# Reshaping a nanobody against a START-like domain

The surface this nanobody covers spans helices, strands and loops of a START-like domain-containing protein from Bacteroidales. It mixes acidic side chains with aromatic and aliphatic ones.

The target sequence: MTKEKFHIEYDMRNTPVAMLWSYISTAYGLKEWFADNARQTGKEVVLDWNGVEQTVQIVAIRTDKFVRYHWAEENDKSYFELRISQSELTDGTMLTVTDFAEPDDVEEAKDLWNYQIETLQRILGCV

The starting nanobody: QVQLQESGGGLVQAGESLRLSCAASGGTSSLKGMGWFRQAPGKEREFVASILLESGTTYAMDFVKGRFTISRDNSKNTLYLQMNSLKPEDTAVYYCAAARLSRGVSLEDMYDYWGQGTQVTVSS

Predicted starting complex, target first:
Amino acid sequence: MTKEKFHIEYDMRNTPVAMLWSYISTAYGLKEWFADNARQTGKEVVLDWNGVEQTVQIVAIRTDKFVRYHWAEENDKSYFELRISQSELTDGTMLTVTDFAEPDDVEEAKDLWNYQIETLQRILGCV
Amino acid sequence: QVQLQESGGGLVQAGESLRLSCAASGGTSSLKGMGWFRQAPGKEREFVASILLESGTTYAMDFVKGRFTISRDNSKNTLYLQMNSLKPEDTAVYYCAAARLSRGVSLEDMYDYWGQGTQVTVSS
């Protein structure tokens, strides 16, 4: 088993950094787009889909810059990361997703991210 | 590519037990999770239980906790659902499903491969 790291960049238009940060780094934000519900205890975020919980752990975080999550039930060191940056030329806000998948699964993983981020973009008025 | 075949369904009386099996074949090394869904007549298919193949972590809906147990053969190609204390409302076609990703294990859309289903009928 060999996972491939991949990145997806999303244009978040004129979304304020602090607003985007609150949606990607908190249970309150994540439950609006990433999962059906979410709650946080320390560095653990318990995500709920259809009444079934899966837990991620915050393994690295820098306010207004990025947050890394590890799926608590996975045995490897993989993570997904949500990173905010701004264009020096346009002042636009960008969101970069970093994740890991086996090569044959990367396309499916990207499709899932596209679907979930589309929801976030609608909430924030980017589309 | 991946093929799933359920077996073990049938007619039983309320309170009895059944054990469902799901044999997986084909490119099974890419699978990250397997699970069971069920569909009663006139209802939408619903999640029952699943297991992550690498870690062995299991998930189940509250309505089956304590009654149904998901497990797998150590050979890793056969998934089981032990169903105890069966009720008439458990009557449904039970489907085995498998996924290449481990996120959203209770969501039907996250499962890439499906068996044809096995009927379980629980009479009162």

Residues are numbered sequentially along each chain, without an antibody scheme. All structures and binding effects here are computed estimates that experiments would have to confirm. Each step makes replacements in the nanobody and is compared with the best design so far.

## Step 1: Tyr59→Arg and Asp112→Leu

In the binder, CDR2's Tyr59 rests on target Val52 and Gln54, while CDR3's Asp112 sits near the like-charged target Glu108. Does this variant weaken or strengthen the predicted association?

Prediction: It weakens it greatly, and the starting design stays. No reliable pose emerges. Losing the aromatic cover over target Val52 may outweigh any relief of repulsion.

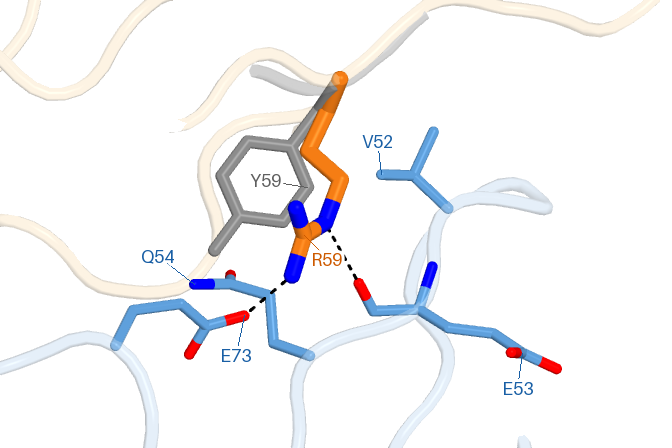
Tyr59→Arg near target Val52, Gln54 and Glu73, with the old side chain gray, the new one orange and target residues blue. In every panel, a dashed line is a polar contact in that particular model; the description keeps to bonds found in a majority of the models.

## Step 2: Ser55→Ala and Arg103→Asp

CDR2's Ser55 grazes target Glu73 and Asn75. CDR3's Arg103 nestles among target Phe34, Trp49, Trp71, Leu112 and Trp113, forming a salt bridge with Asp99 and a hydrogen bond with Gln116. Would these replacements be worth keeping?

Prediction: No, computed binding declines sharply, and the binder cannot be placed with confidence. Aromatic rings and a carboxylate suit a long, positive side chain, so a short acid probably leaves this pocket unfilled and repels target Asp99.

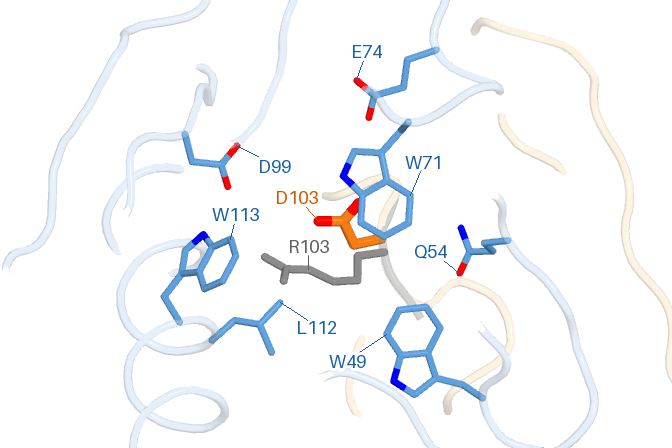
Arg103→Asp, laid onto the earlier design's pose, near target Trp49, Trp71 and Asp99.

## Step 3: Thr57→Val and Leu107→Phe

CDR2's Thr57 touches and hydrogen-bonds to target Glu73, and CDR3's Leu107 leans on target Trp49. Can I order this pair without expecting to lose binding?

Prediction: No, binding likely drops steeply. The pose is too uncertain to read. Valine lacks threonine's hydroxyl and phenylalanine may crowd target Trp49, so either could be responsible.

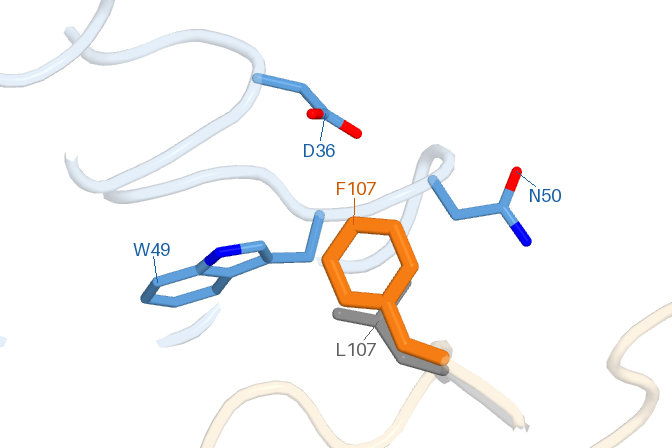
Leu107→Phe near target Asp36, Trp49 and Asn50.

## Step 4: Tyr59→Phe and Arg103→Glu

Binder Tyr59 covers target Val52 and Gln54, and binder Arg103 fills the aromatic pocket beside target Asp99. How would these replacements change the modelled interaction?

Prediction: They would weaken it severely, leaving no dependable pose. Glutamate reaches farther than aspartate but carries the same charge. Reversing the charge in the pocket seems a likelier cause than removing tyrosine's hydroxyl.

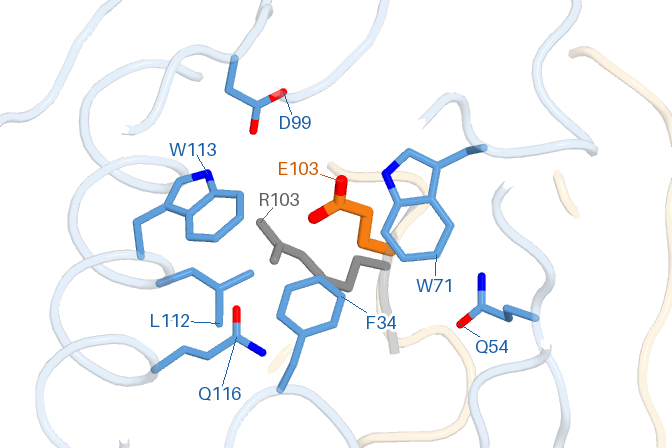
Arg103→Glu, laid onto the earlier design's pose, near target Phe34, Trp71 and Asp99.

## Step 5: Ser30→Arg and Val105→Ile

CDR1's Ser30 only brushes target Glu102 and Asp105. CDR3's Val105 lies against target Gln54 and hydrogen-bonds to it through the backbone. Is this pair likely to improve, impair or maintain binding?

Prediction: It likely improves binding, and both replacements are carried forward. Binder Arg30 reaches target Glu102 and forms a salt bridge with Asp105, while binder Ile105 keeps valine's contacts. Charge pairing plausibly helps, although the binder loses Thr57's hydrogen bond to target Glu73 and Arg103's salt bridge to target Asp99.

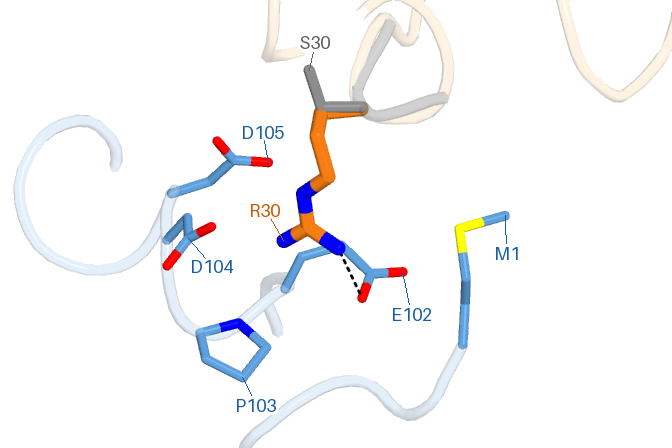
Ser30→Arg near target Glu102, Asp104 and Asp105.

## Step 6: Ser106→Gln and Leu107→Arg

In CDR3, Ser106 touches target Val52 and hydrogen-bonds to the backbone of Trp49, the residue that binder Leu107 rests on. Is a colleague right to expect poorer binding from this variant than from the best design so far?

Prediction: Yes, modelled binding is much poorer, with no trustworthy pose. Glutamine may be too long for serine's backbone contact, and arginine may suit this nonpolar spot less than leucine.

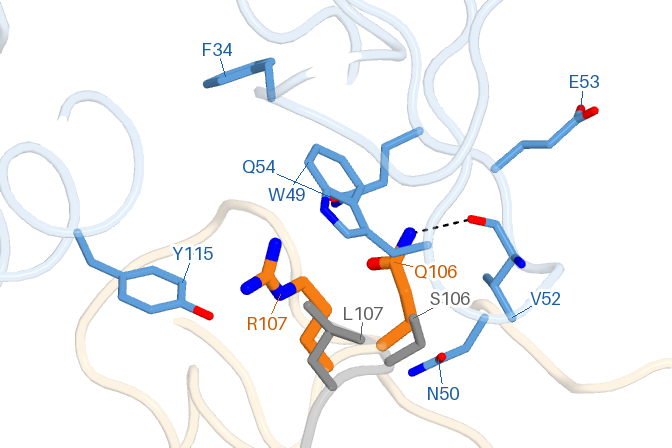
Ser106→Gln and Leu107→Arg near target Trp49, Asn50 and Val52.

## Step 7: Arg100→Trp and Leu101→His

CDR3's Arg100 forms salt bridges with target Asp105 and Glu108. Its neighbor Leu101 lies against target Glu108, Ala109 and Leu112. Do these replacements weaken or strengthen the predicted association?

Prediction: They weaken it substantially. Binder Trp100 still touches the target helix but cannot pair with its charges, and binder His101 retains only target Leu112. Binder Lys32 also swaps target Glu102 for Asp76. The helix seems to favor a positive charge beside a nonpolar side chain.

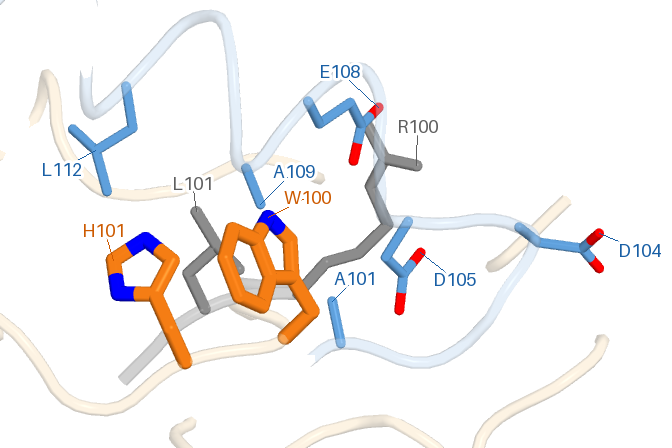
Arg100→Trp and Leu101→His near target Asp105, Glu108, Ala109 and Leu112.

## Step 8: Glu54→Gly and Tyr59→Phe

CDR2's Glu54 touches target Asn75, close to the negative charges of Glu74 and Asp76. Binder Tyr59 sits on target Val52 and Gln54. Would this pair be worth adopting?

Prediction: Yes, computed binding improves, and both replacements join the best design so far. Binder Gly54 makes a backbone hydrogen bond to target Asn75, and binder Phe59 adds target Glu73 to tyrosine's contacts. Binder Leu52 and Ser55 also settle against that loop, perhaps because the repulsion is gone. Phenylalanine is evidently tolerated, which points further to Arg103→Glu in step 4.

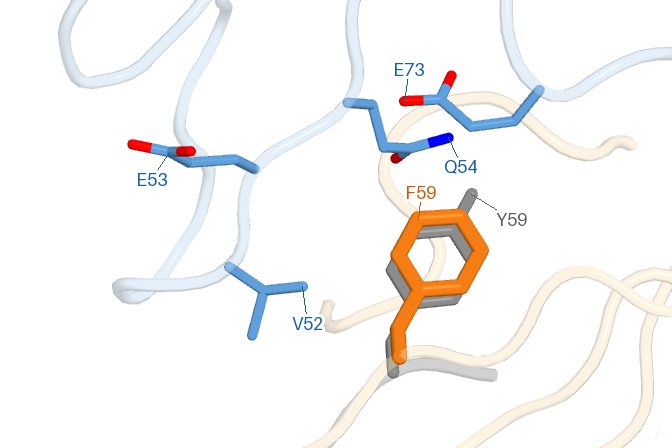
Tyr59→Phe near target Val52, Gln54 and Glu73.

## Step 9: Phe59→Arg and Ser102→Asn

Binder Phe59 covers target Val52, Gln54 and Glu73. CDR3's Ser102 hydrogen-bonds to target Glu74 and, through its backbone, to Gln54. Can I order this variant and expect binding to hold?

Prediction: No, binding likely falls a long way. Binder Asn102 keeps serine's bonds, and binder Arg59 gains a salt bridge to target Glu73 and a hydrogen bond to the Glu53 backbone. However, Arg59 leaves target Gln54, and binder Ser55 and Thr57 lose loop contacts. The new charge pair may not repay the loss of the ring.

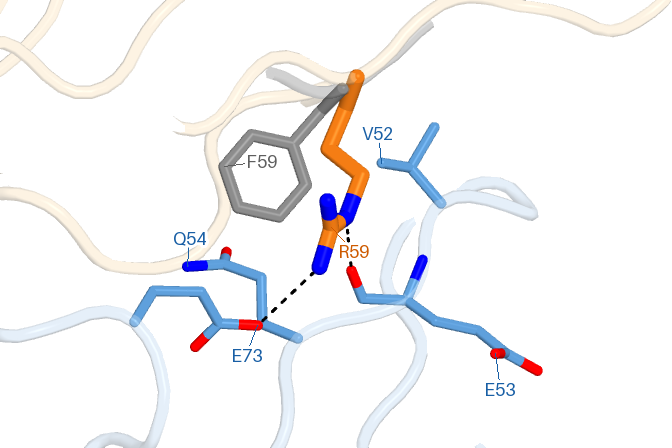
Phe59→Arg near target Val52, Glu53, Gln54 and Glu73.

## Step 10: Thr57→Leu and Phe59→Trp

Binder Thr57 touches target Glu73 and hydrogen-bonds to its backbone, while binder Phe59 spans target Val52, Gln54 and Glu73. How would these replacements change the modelled interaction?

Prediction: They would weaken it considerably. Binder Trp59 keeps the ring contacts and adds a hydrogen bond to the target's Glu53 backbone, but binder Leu57 loses threonine's bond. Binder Ser55 also slips off target Glu74 and Asn75, suggesting that the added bulk unsettles CDR2.

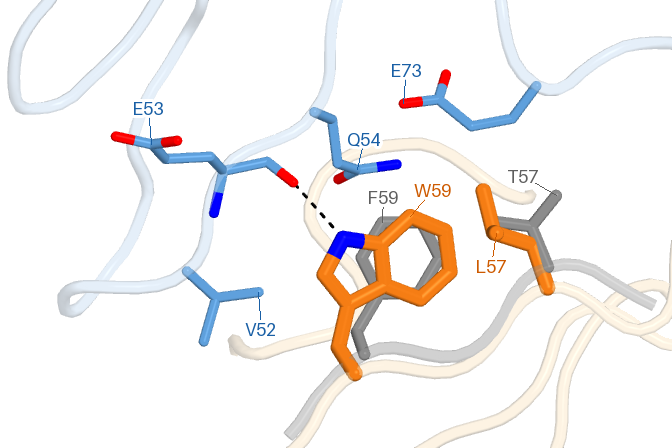
Phe59→Trp and Thr57→Leu near target Val52, Glu53 and Glu73.

## Step 11: Leu52→Ile and Ser55→Thr

CDR2's Leu52 rests on target Glu73. Binder Ser55 hydrogen-bonds to that residue's backbone and touches target Glu74 and Asn75. Is this pair likely to improve, impair or maintain binding?

Prediction: It likely impairs binding. Both new residues keep the old contacts, so these explain little. Binder Thr57 does lose its bond to the target's Glu73 backbone, possibly because branching near the main chain nudges CDR2.

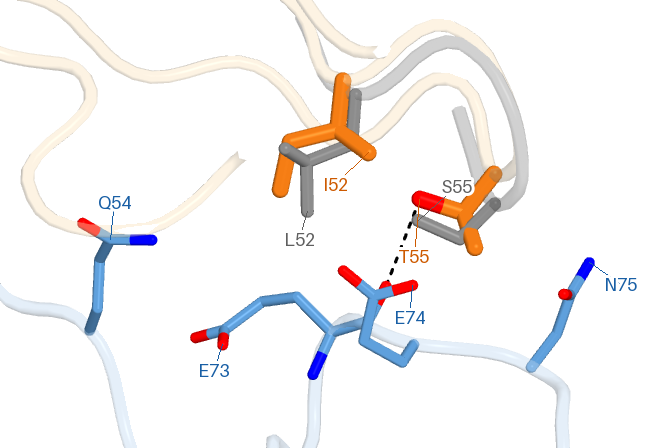
Ser55→Thr and Leu52→Ile near target Glu73, Glu74 and Asn75.

## Step 12: Ser55→Gly and Ile105→Phe

Binder Ser55 lies along the target loop from Glu73 to Asn75, and binder Ile105 holds target Gln54 by packing and a backbone hydrogen bond. Is a colleague right to expect weaker binding from this variant?

Prediction: Yes, computed binding is far weaker, and no convincing pose appears. Adjacent glycines could make CDR2 too flexible, or phenylalanine could be too large beside target Gln54.

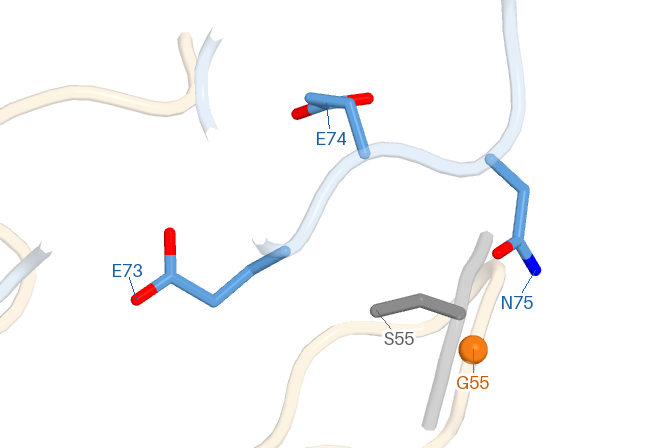
Ser55→Gly near target Glu73, Glu74 and Asn75.

## Step 13: Arg100→Leu and Gly104→Glu

Binder Arg100 pairs with target Asp105 and Glu108, and CDR3's Gly104 makes a backbone hydrogen bond to target Gln54. Does this variant weaken or strengthen the predicted association?

Prediction: It weakens it. Binder Glu104 keeps the backbone bond, touches target Trp49 and hydrogen-bonds to Gln116, but binder Arg103 loses contact with Trp49. Binder Leu100 merely touches target Glu108. As in step 7, the missing salt bridges probably matter.

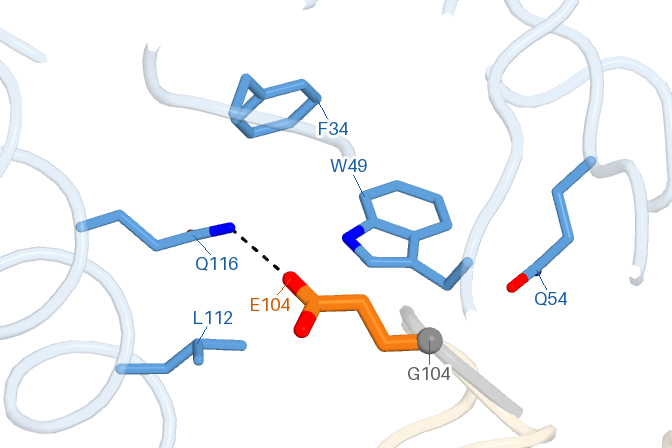
Gly104→Glu near target Trp49, Gln54 and Gln116.

## Step 14: Ser55→Gly and Leu107→Pro

Binder Ser55 bonds to the target's Glu73 backbone, and binder Leu107 leans on target Trp49. Would these replacements be worth keeping?

Prediction: No, modelled binding declines heavily, and the binder's placement is uncertain. Proline restricts the backbone and may distort CDR3, though the glycine could equally be responsible.

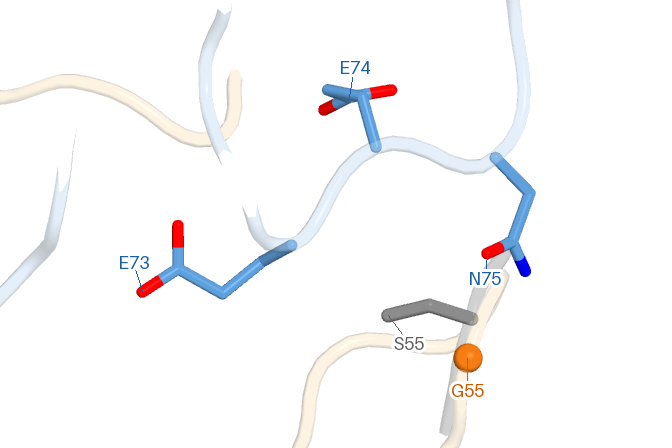
Ser55→Gly beside the target loop of Glu73, Glu74 and Asn75.

## Step 15: Ser55→Gly and Phe59→Gly

Binder Ser55 touches target Glu74 and Asn75 and bonds to Glu73, while binder Phe59 covers target Val52, Gln54 and Glu73. Can I order this pair without expecting weaker binding?

Prediction: No, binding likely drops a great deal. Binder Gly55 manages a backbone hydrogen bond to target Glu73, but binder Gly59 hardly reaches target Gly51 and Val52. Neighboring contacts rearrange, probably because CDR2 has lost side chains that brace it.

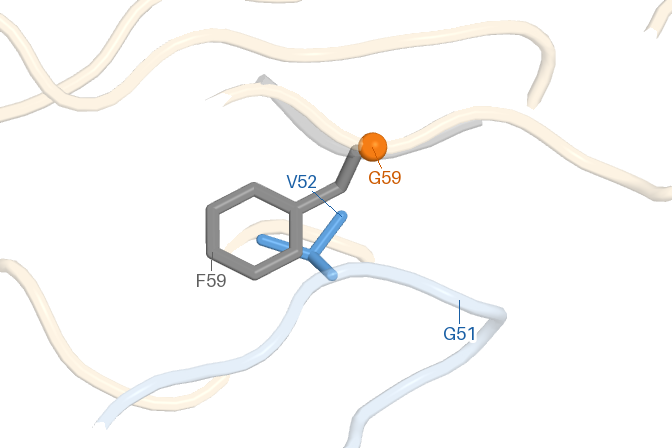
Phe59→Gly near target Gly51 and Val52, with the old binder laid onto the new pose.

## Step 16: Ser102→Arg and Asp112→Lys

Binder Ser102 hydrogen-bonds to target Gln54 and Glu74, and binder Asp112 still faces the negative charge of target Glu108. How would these replacements change the modelled interaction?

Prediction: They would strengthen it, and both are carried forward. Binder Arg102 forms a salt bridge with target Glu74, adds a side-chain hydrogen bond to Gln54 and lies against Trp71 and Glu73. Binder Lys112 touches target Glu108 without the former repulsion. The pose shifts, and binder Lys32 trades target Glu102 for Glu74. Both replacements plausibly suit the acidic surface, but their shares cannot be separated.

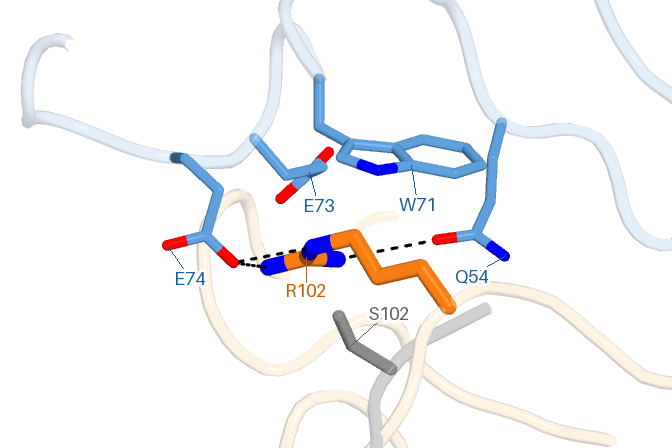
Ser102→Arg near target Gln54, Trp71, Glu73 and Glu74.

## Step 17: Arg102→Tyr and Ser106→Val

Binder Arg102 engages target Gln54, Trp71, Glu73 and Glu74, whereas binder Ser106 now only skims target Trp49. Is this pair likely to improve, impair or maintain binding?

Prediction: It likely impairs binding severely, and no reliable pose is found. Tyrosine cannot form the salt bridge with target Glu74, although valine may also disturb CDR3.

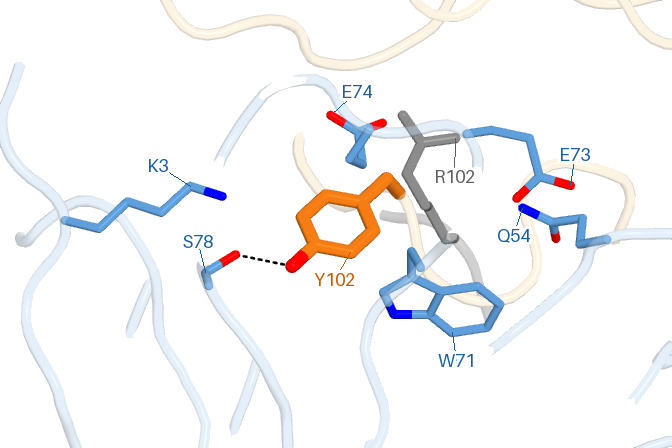
Arg102→Tyr near target Gln54, Trp71, Glu73 and Glu74.

## What this target wants from a binder

The best design comes from step 16 and carries Ser30→Arg, Glu54→Gly, Tyr59→Phe, Ser102→Arg, Val105→Ile and Asp112→Lys. It is predicted to bind far better than the starting nanobody, with a confidently modelled interface.

Its sequence: QVQLQESGGGLVQAGESLRLSCAASGGTSRLKGMGWFRQAPGKEREFVASILLGSGTTFAMDFVKGRFTISRDNSKNTLYLQMNSLKPEDTAVYYCAAARLRRGISLEDMYKYWGQGTQVTVSS

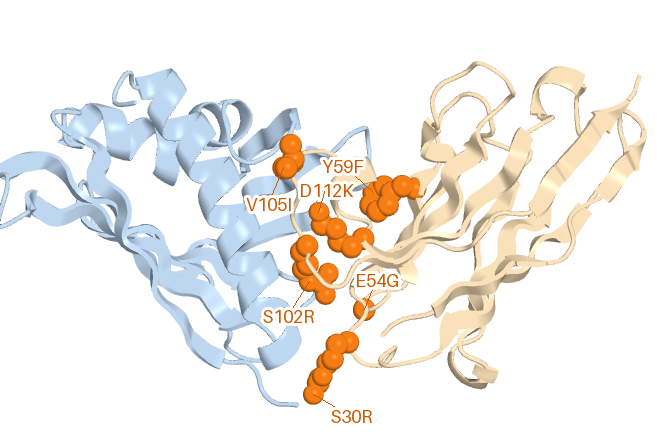
The whole final complex, with the target pale blue, the binder pale orange and side chains that differ from the start as orange spheres.

Every step changes residues in pairs, so lessons about single positions are inferences. The predictions favor positive charge placed where it meets the target's acids. In the final model, binder Arg103 fills the aromatic pocket and again pairs with target Asp99. Binder Arg100 pairs with target Asp104 and Asp105, binder Arg102 and Lys32 with target Glu74, and binder Arg30 with target Glu102.

They also favor moderately sized nonpolar side chains: binder Phe59 over target Val52, Leu101 against the target helix, Ile105 on target Tyr115 and Leu107 on target Trp49. Along the target's Glu73 loop, the preferred binder residues are small, with glycine at 54, serine at 55 and threonine at 57.

The predictions disfavor acids at binder positions 54, 103 and 112, and the loss of arginine at 100 or 102. Extra charge is not welcome everywhere, since variants with arginine at binder 59 or 107 fare much worse in the models, as do those that enlarge Thr57 or strip CDR2 down with further glycines.